An asparagine flanked by a threonine, a histidine and a serine forms a polar patch on the helical face of this target, a secretion protein from Mycobacteriaceae. A 65-residue minibinder lays two helices along that face.

Target sequence: MSGVIHYATPQIAEAAEQIAQAATQTEQNHQHSLQTVNANADNFGGRGSDAFQHVIATLNQQYAQSKETIARAGIVLTHCNDGMTDADGTSAAQY

Starting binder: SKKEIKELFKEALKSALKAIDEIAPNEKVKEKLYEDPKEDAKAYGKVLGYSPNLSPDEIIKAILA

Predicted starting complex, target first:
Amino acid sequence: MSGVIHYATPQIAEAAEQIAQAATQTEQNHQHSLQTVNANADNFGGRGSDAFQHVIATLNQQYAQSKETIARAGIVLTHCNDGMTDADGTSAAQY
Amino acid sequence: SKKEIKELFKEALKSALKAIDEIAPNEKVKEKLYEDPKEDAKAYGKVLGYSPNLSPDEIIKAILA
Repeated sequence: MSGVIHYATPQIAEAAEQIAQAATQTEQNHQHSLQTVNANADNFGGRGSDAFQHVIATLNQQYAQSKETIARAGIVLTHCNDGMTDADGTSAAQY
Repeated sequence: SKKEIKELFKEALKSALKAIDEIAPNEKVKEKLYEDPKEDAKAYGKVLGYSPNLSPDEIIKAILA
């Protein structure tokens, strides 16, 4: 089995692809934000300071939550796909 | 539903903007950090079906509305 998910409509397939791209972008931006903070460490109190460590922890926590939220969006899309497979029709035009 | 998905991306974007507002020590660093949410907003807007011609700021406003 290739692991390919069968999507009920082209719109749902496109949305799934775009959610995956959004997750990738979020991870890239997480790393870029960390690089920005590190490159500007003096503005955050210096690399060894409690303030700097707090900033790093804040970014890591924020991006962990963002990644989880995007993963939940993918789950919601899967529920929309399942509903369309059952011929429910409630979400067919929009997802 | 699409509305549920929008609310999830709205929450993610709010969290990013709040974190930057909290941690940025001055306006110059804040502007540098804001580049990342703008890139996020472009990707999120594609998911939500917004026009690719919208600026990142317009997409952010639309998502947060």

The binder's first helix runs from target L77 to V55, its loop meets target N43 and F44, and its second helix crosses that asparagine, N29. All structures and outcomes here come from computational predictions of the interface, not from measurements.

## Mutant 1: L8E/I23Q/K32S

Binder L8 rests against target T69, R72 and A73, I23 against target V55, T58 and L59, and K32 grazes target T36 and N40. The prediction is that L8E/I23Q/K32S greatly weakens binding. No reliable complex emerges, plausibly because two hydrophobic contacts turn polar at once.

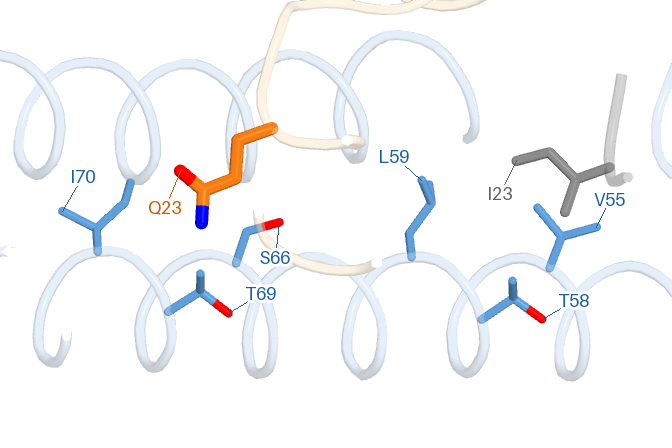
I23Q laid onto the earlier pose, with the old side chain gray, the new one orange and target residues, including V55, T58 and L59, blue. These views use one predicted model apiece and draw its polar contacts as dashes; the text counts only contacts that most of the models share.

## Mutant 2: D36P

Binder D36 hydrogen-bonds to target H32 and S33, and through its backbone to target N29. The D36P variant's predicted grip is far looser than before, with no dependable placement on the target. Proline lacks the carboxylate, and presumably nothing in this design makes up for it.

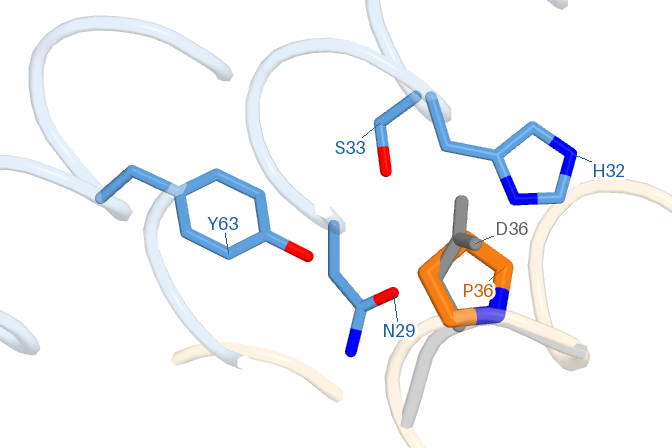
D36P beside target N29, H32 and S33.

## Mutant 3: K2N/F9W/I23V

Binder K2 brushes target Q94 and Y95, F9 nestles among target I19, A22, I70 and A73, and I23 covers target V55, T58 and L59. K2N/F9W/I23V leaves the modelled hold far looser, and the binder's position is uncertain. Tryptophan may crowd its pocket or valine may fall short, but the effects cannot be separated.

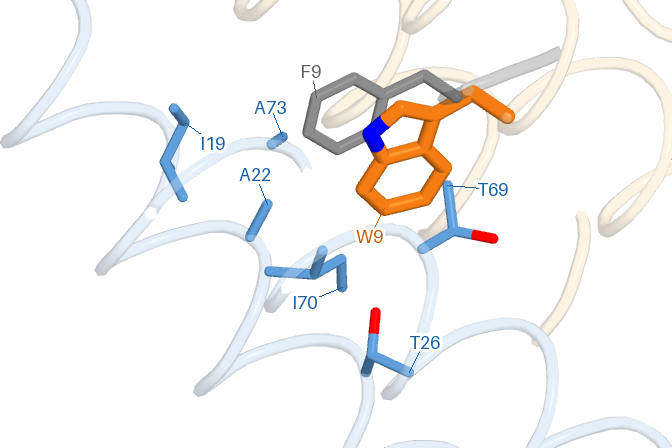
F9W among target I19, A22, I70 and A73.

## Mutant 4: A12I/L33I

Binder A12 touches target S66 and T69, and L33 leans on target T36. A12I/L33I is expected to weaken binding, so the starting sequence remains the working design.

I12 additionally reaches target I70, but I33 only skims the surface. Binder F9 loses target A22 and I70, and binder N26 loses its hydrogen bond to target N43. These losses apparently outweigh the added packing.

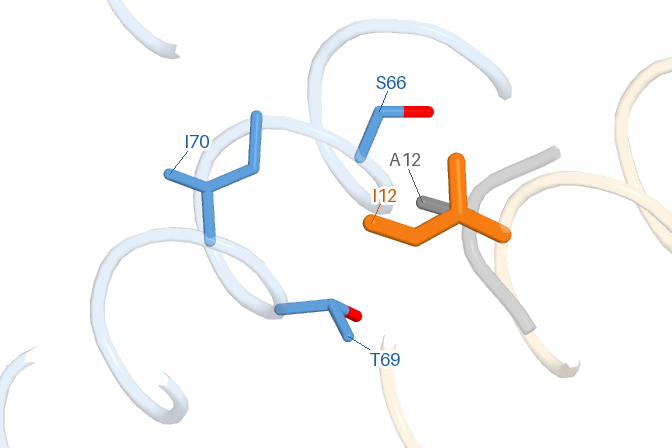
A12I against target S66, T69 and I70.

## Mutant 5: P37Q/A43Y

Binder P37 makes no lasting contact, while A43 sits on target A22 and Q25. The P37Q/A43Y variant's computed grip is tighter than before, and it becomes the working design.

Q37 hydrogen-bonds to target Y63, and Y43 extends the packing to target Q21. Among other shifts, binder D40 gains a hydrogen bond to target T26, while F9 trades target A22 and I70 for T69. Both longer side chains seem to reach unused surface, and either could account for the gain.

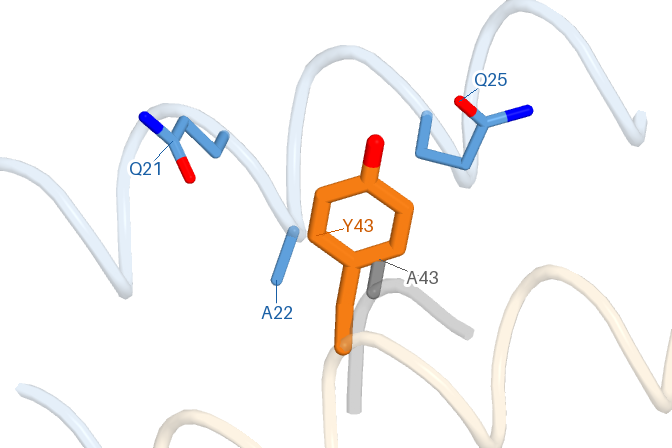
A43Y over target Q21, A22 and Q25.

## Mutant 6: V29I

In the working design, binder V29, early in the second helix, contacts only target N40. V29I leaves the predicted hold tighter and is carried forward. I29 spans target N40, N43 and F44, and binder I23 regains target L59. The extra methyl group probably fills a small gap while preserving valine's branched shape.

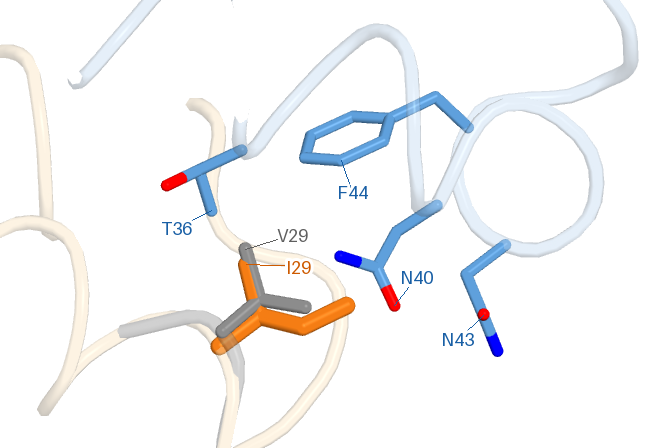
V29I near target N40, N43 and F44.

## Mutant 7: K32Q

Binder K32 now lies against target T36. The prediction is that K32Q leaves binding about unchanged, and it is not kept. Glutamine makes the same contact, suggesting that the positive charge matters little here.

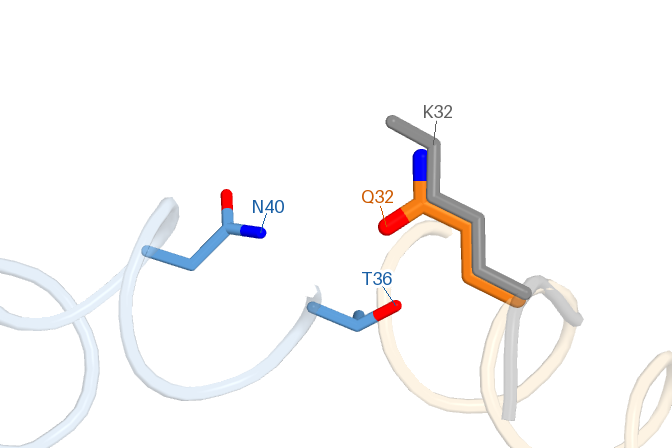
K32Q beside target T36 and N40.

## Mutant 8: I5M/D36F/D40Y

Binder I5 covers target A73, V76 and L77. D36 hydrogen-bonds to target N29, H32 and S33, and D40 to target T26 and N29. The I5M/D36F/D40Y variant's modelled grip is far looser than before.

M5 loses target L77. F36 lies across the polar patch but retains only the backbone bond to target N29, and Y40 switches to packing against target Q25 and bonding to S66. The rings probably compensate poorly for the aspartates' hydrogen bonds, though methionine may share the blame.

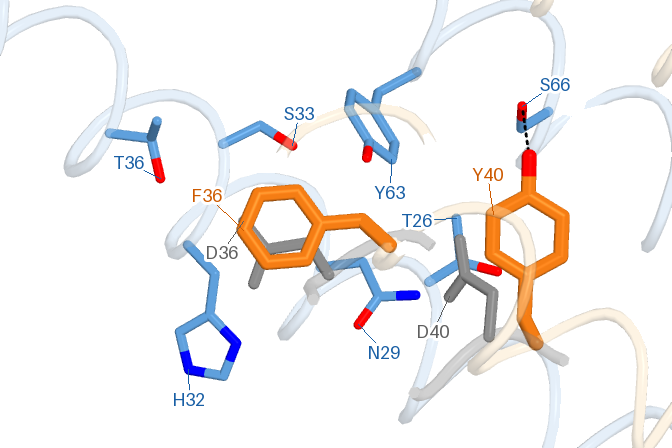
D36F and D40Y with target T26, N29, H32, S33 and S66.

## Mutant 9: A16R

Binder A16, on the first helix, touches target Q62. A16R leaves the computed hold looser. R16 lies along target Q62 and Y63, hydrogen-bonding to S66 and, through its backbone, to Q62. However, binder D40 lets go of target T26, so accommodating arginine in this setting may cost more than it adds.

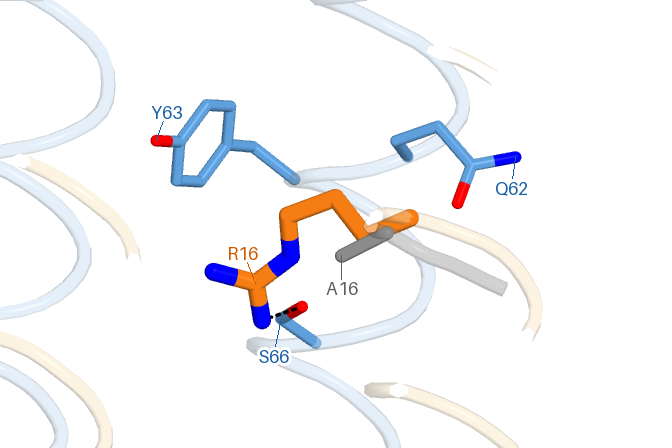
A16R next to target Q62, Y63 and S66.

## Mutant 10: D36P

D36P returns, now alongside binder I29, Q37 and Y43, replacing an aspartate that still bonds to target N29, H32 and S33. It is predicted to weaken binding greatly. P36 stays in touch with target N29 but loses H32 and S33, and that uncompensated loss is the likely cause.

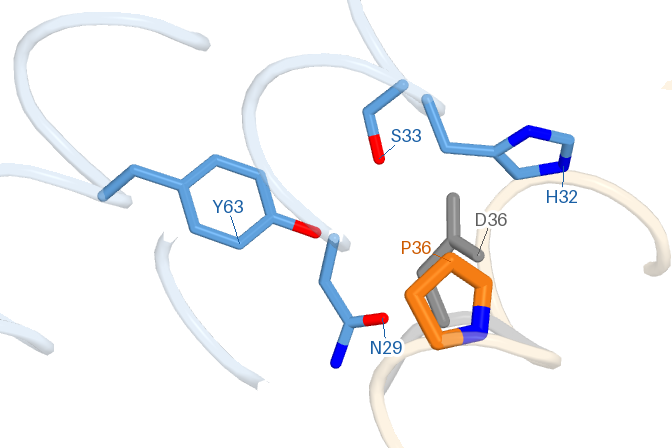
D36P facing target N29, H32 and S33.

## Mutant 11: E39M

Binder E39 has only glancing contact with target Q25 and N29. The E39M variant's expected grip is looser than before. Methionine is just as peripheral, so the contacts do not explain the result.

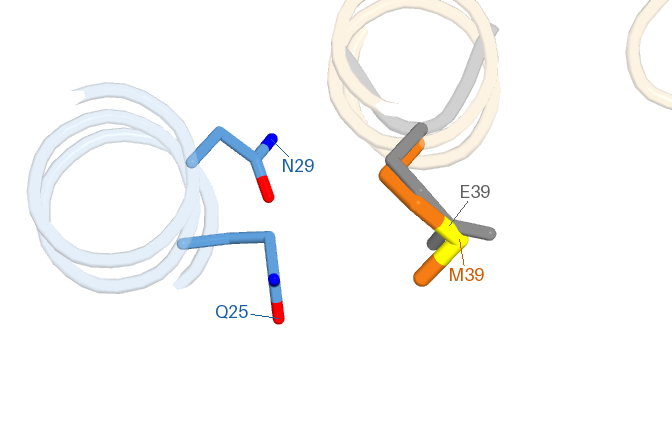
E39M near target Q25 and N29.

## Mutant 12: V47M

Binder V47, late in the second helix, rests on target Q18 and I19. V47M leaves the predicted hold about as it was and is not adopted. M47 lightly brushes a wider area, out to target A73 and L77, while binder A19 loses target Q62. Broader reach may offset a less snug fit.

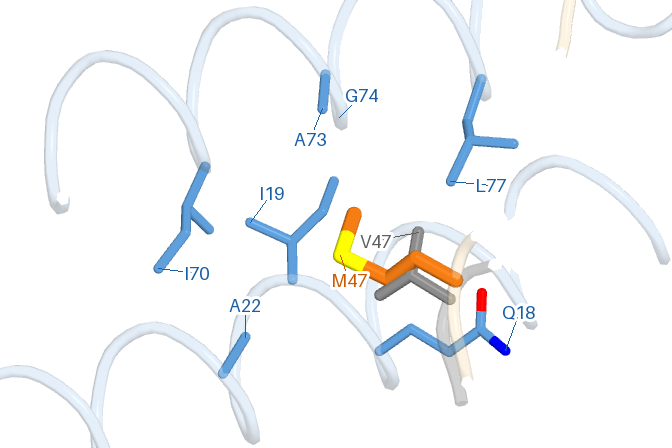
V47M among target Q18, I19, A22, A73 and L77.

## Mutant 13: S15K/E39G/D40T

Binder S15 hydrogen-bonds to target Q65, E39 skims target Q25 and N29, and D40 bonds to target T26 and N29. S15K/E39G/D40T is computed to weaken binding.

K15 loses the bond to target Q65, G39 remains marginal, and T40 keeps only target N29. Lost hydrogen bonds and glycine's tendency to destabilize helices could both contribute.

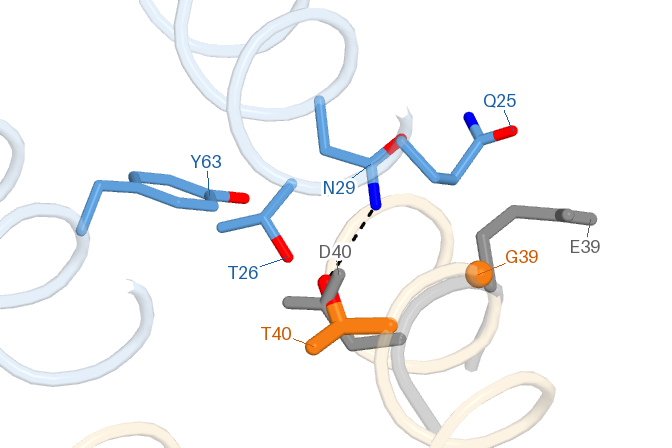
D40T and E39G beside target Q25, T26 and N29.

## Mutant 14: A12Y/D36L/E39L

Binder A12 now touches only target T69, D36 engages target N29, H32 and S33, and E39 grazes target Q25 and N29. The A12Y/D36L/E39L variant's predicted grip is far looser than before, and no trustworthy arrangement is found. Tyrosine may be too bulky at position 12, while leucine at 36 cannot form aspartate's side-chain hydrogen bonds.

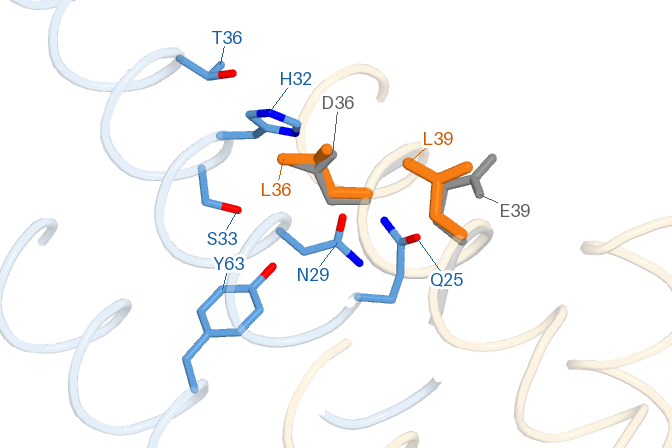
D36L and E39L with target Q25, N29, H32 and S33.

## Mutant 15: D36E

D36E keeps the charge but lengthens the binder residue that bonds to target N29, H32 and S33. It leaves the modelled hold far looser, with no well-defined complex. Charge alone seems insufficient, perhaps because the extra methylene carries the carboxylate past its partners.

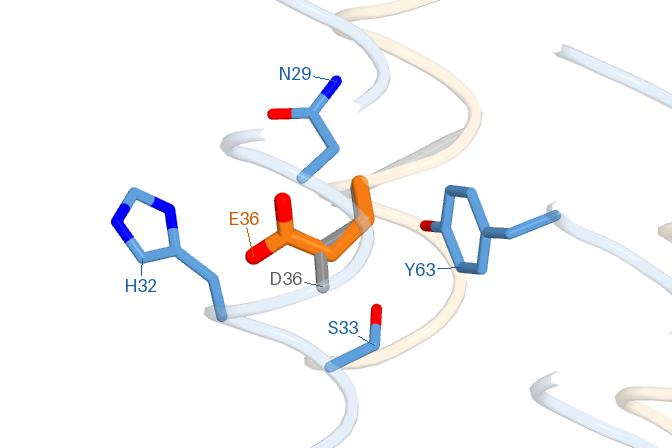
D36E near target N29, H32 and S33.

## Mutant 16: A12I/A16R/D36P

Binder A12 touches target T69, A16 touches target Q62, and D36 bonds to target N29, H32 and S33. The prediction is that A12I/A16R/D36P strengthens binding, and it becomes the working design.

I12 fits against target S66, T69 and I70. R16 hydrogen-bonds to target Q62 and S66 and lies along Y63, while P36 rests on target N29 and H32. Binder Q37 gains a bond to target N29, D40 swaps its bond to target T26 for one to Q25, and F9 loses target T69 and A73.

Each substitution fared poorly earlier, A16R and D36P alone and A12I with L33I. Together they may seat the binder a little differently, letting new hydrogen bonds replace those of D36. No single one can take the credit.

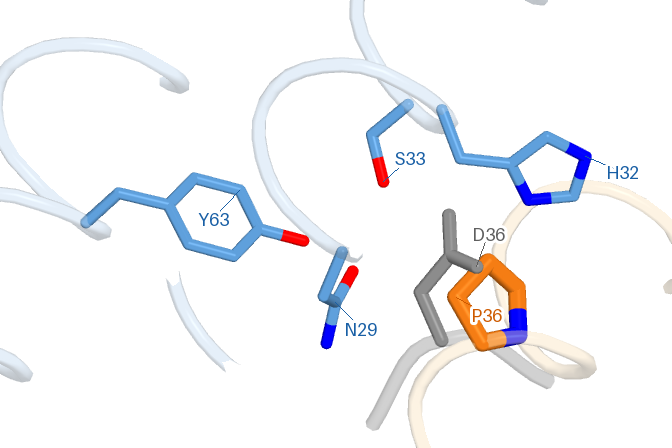
D36P against target N29, H32 and S33.

## The resulting design

The best design carries A12I/A16R/V29I/D36P/P37Q/A43Y. Its interface is modelled with confidence, and it is predicted to bind far better than the start.

Final binder: SKKEIKELFKEILKSRLKAIDEIAPNEKIKEKLYEPQKEDAKYYGKVLGYSPNLSPDEIIKAILA

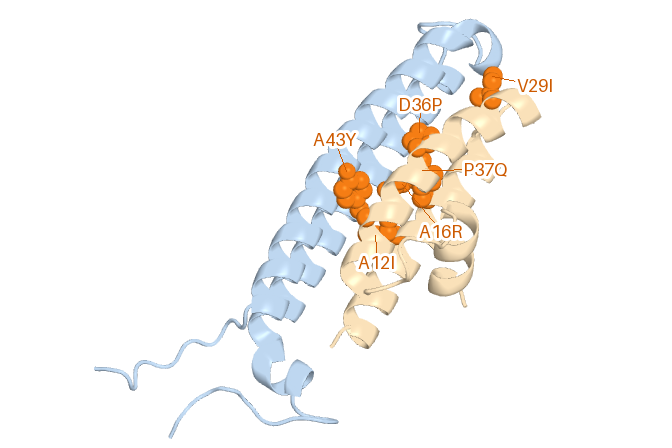
The whole final complex, with the target pale blue, the binder pale orange and side chains that differ from the start as orange spheres.

## What this target wants

On the binder's first helix, the predictions favor aliphatic side chains: I5, L8 and I12 along target S66 to L77, and I23 on target V55, T58 and L59. Polar contacts accompany them, including a salt bridge from binder E11 to target R72 and hydrogen bonds from S15 and R16 to target Q62.

On the second helix, they favor isoleucine at 29 beside target F44, the only gain traced to a single substitution. They also favor hydrogen-bonding Q37 and D40 around target N29, with Y43 and V47 covering target Q18 to Q25. Binder position 36 suits aspartate, or proline when I12 and R16 accompany it.

The predictions disfavor D36E, E39M, and either D36P or A16R alone. With less certainty, since these came in combinations, they also argue against polar residues at binder positions 8 and 23, tryptophan at 9, and aromatic rings at 12, 36 and 40.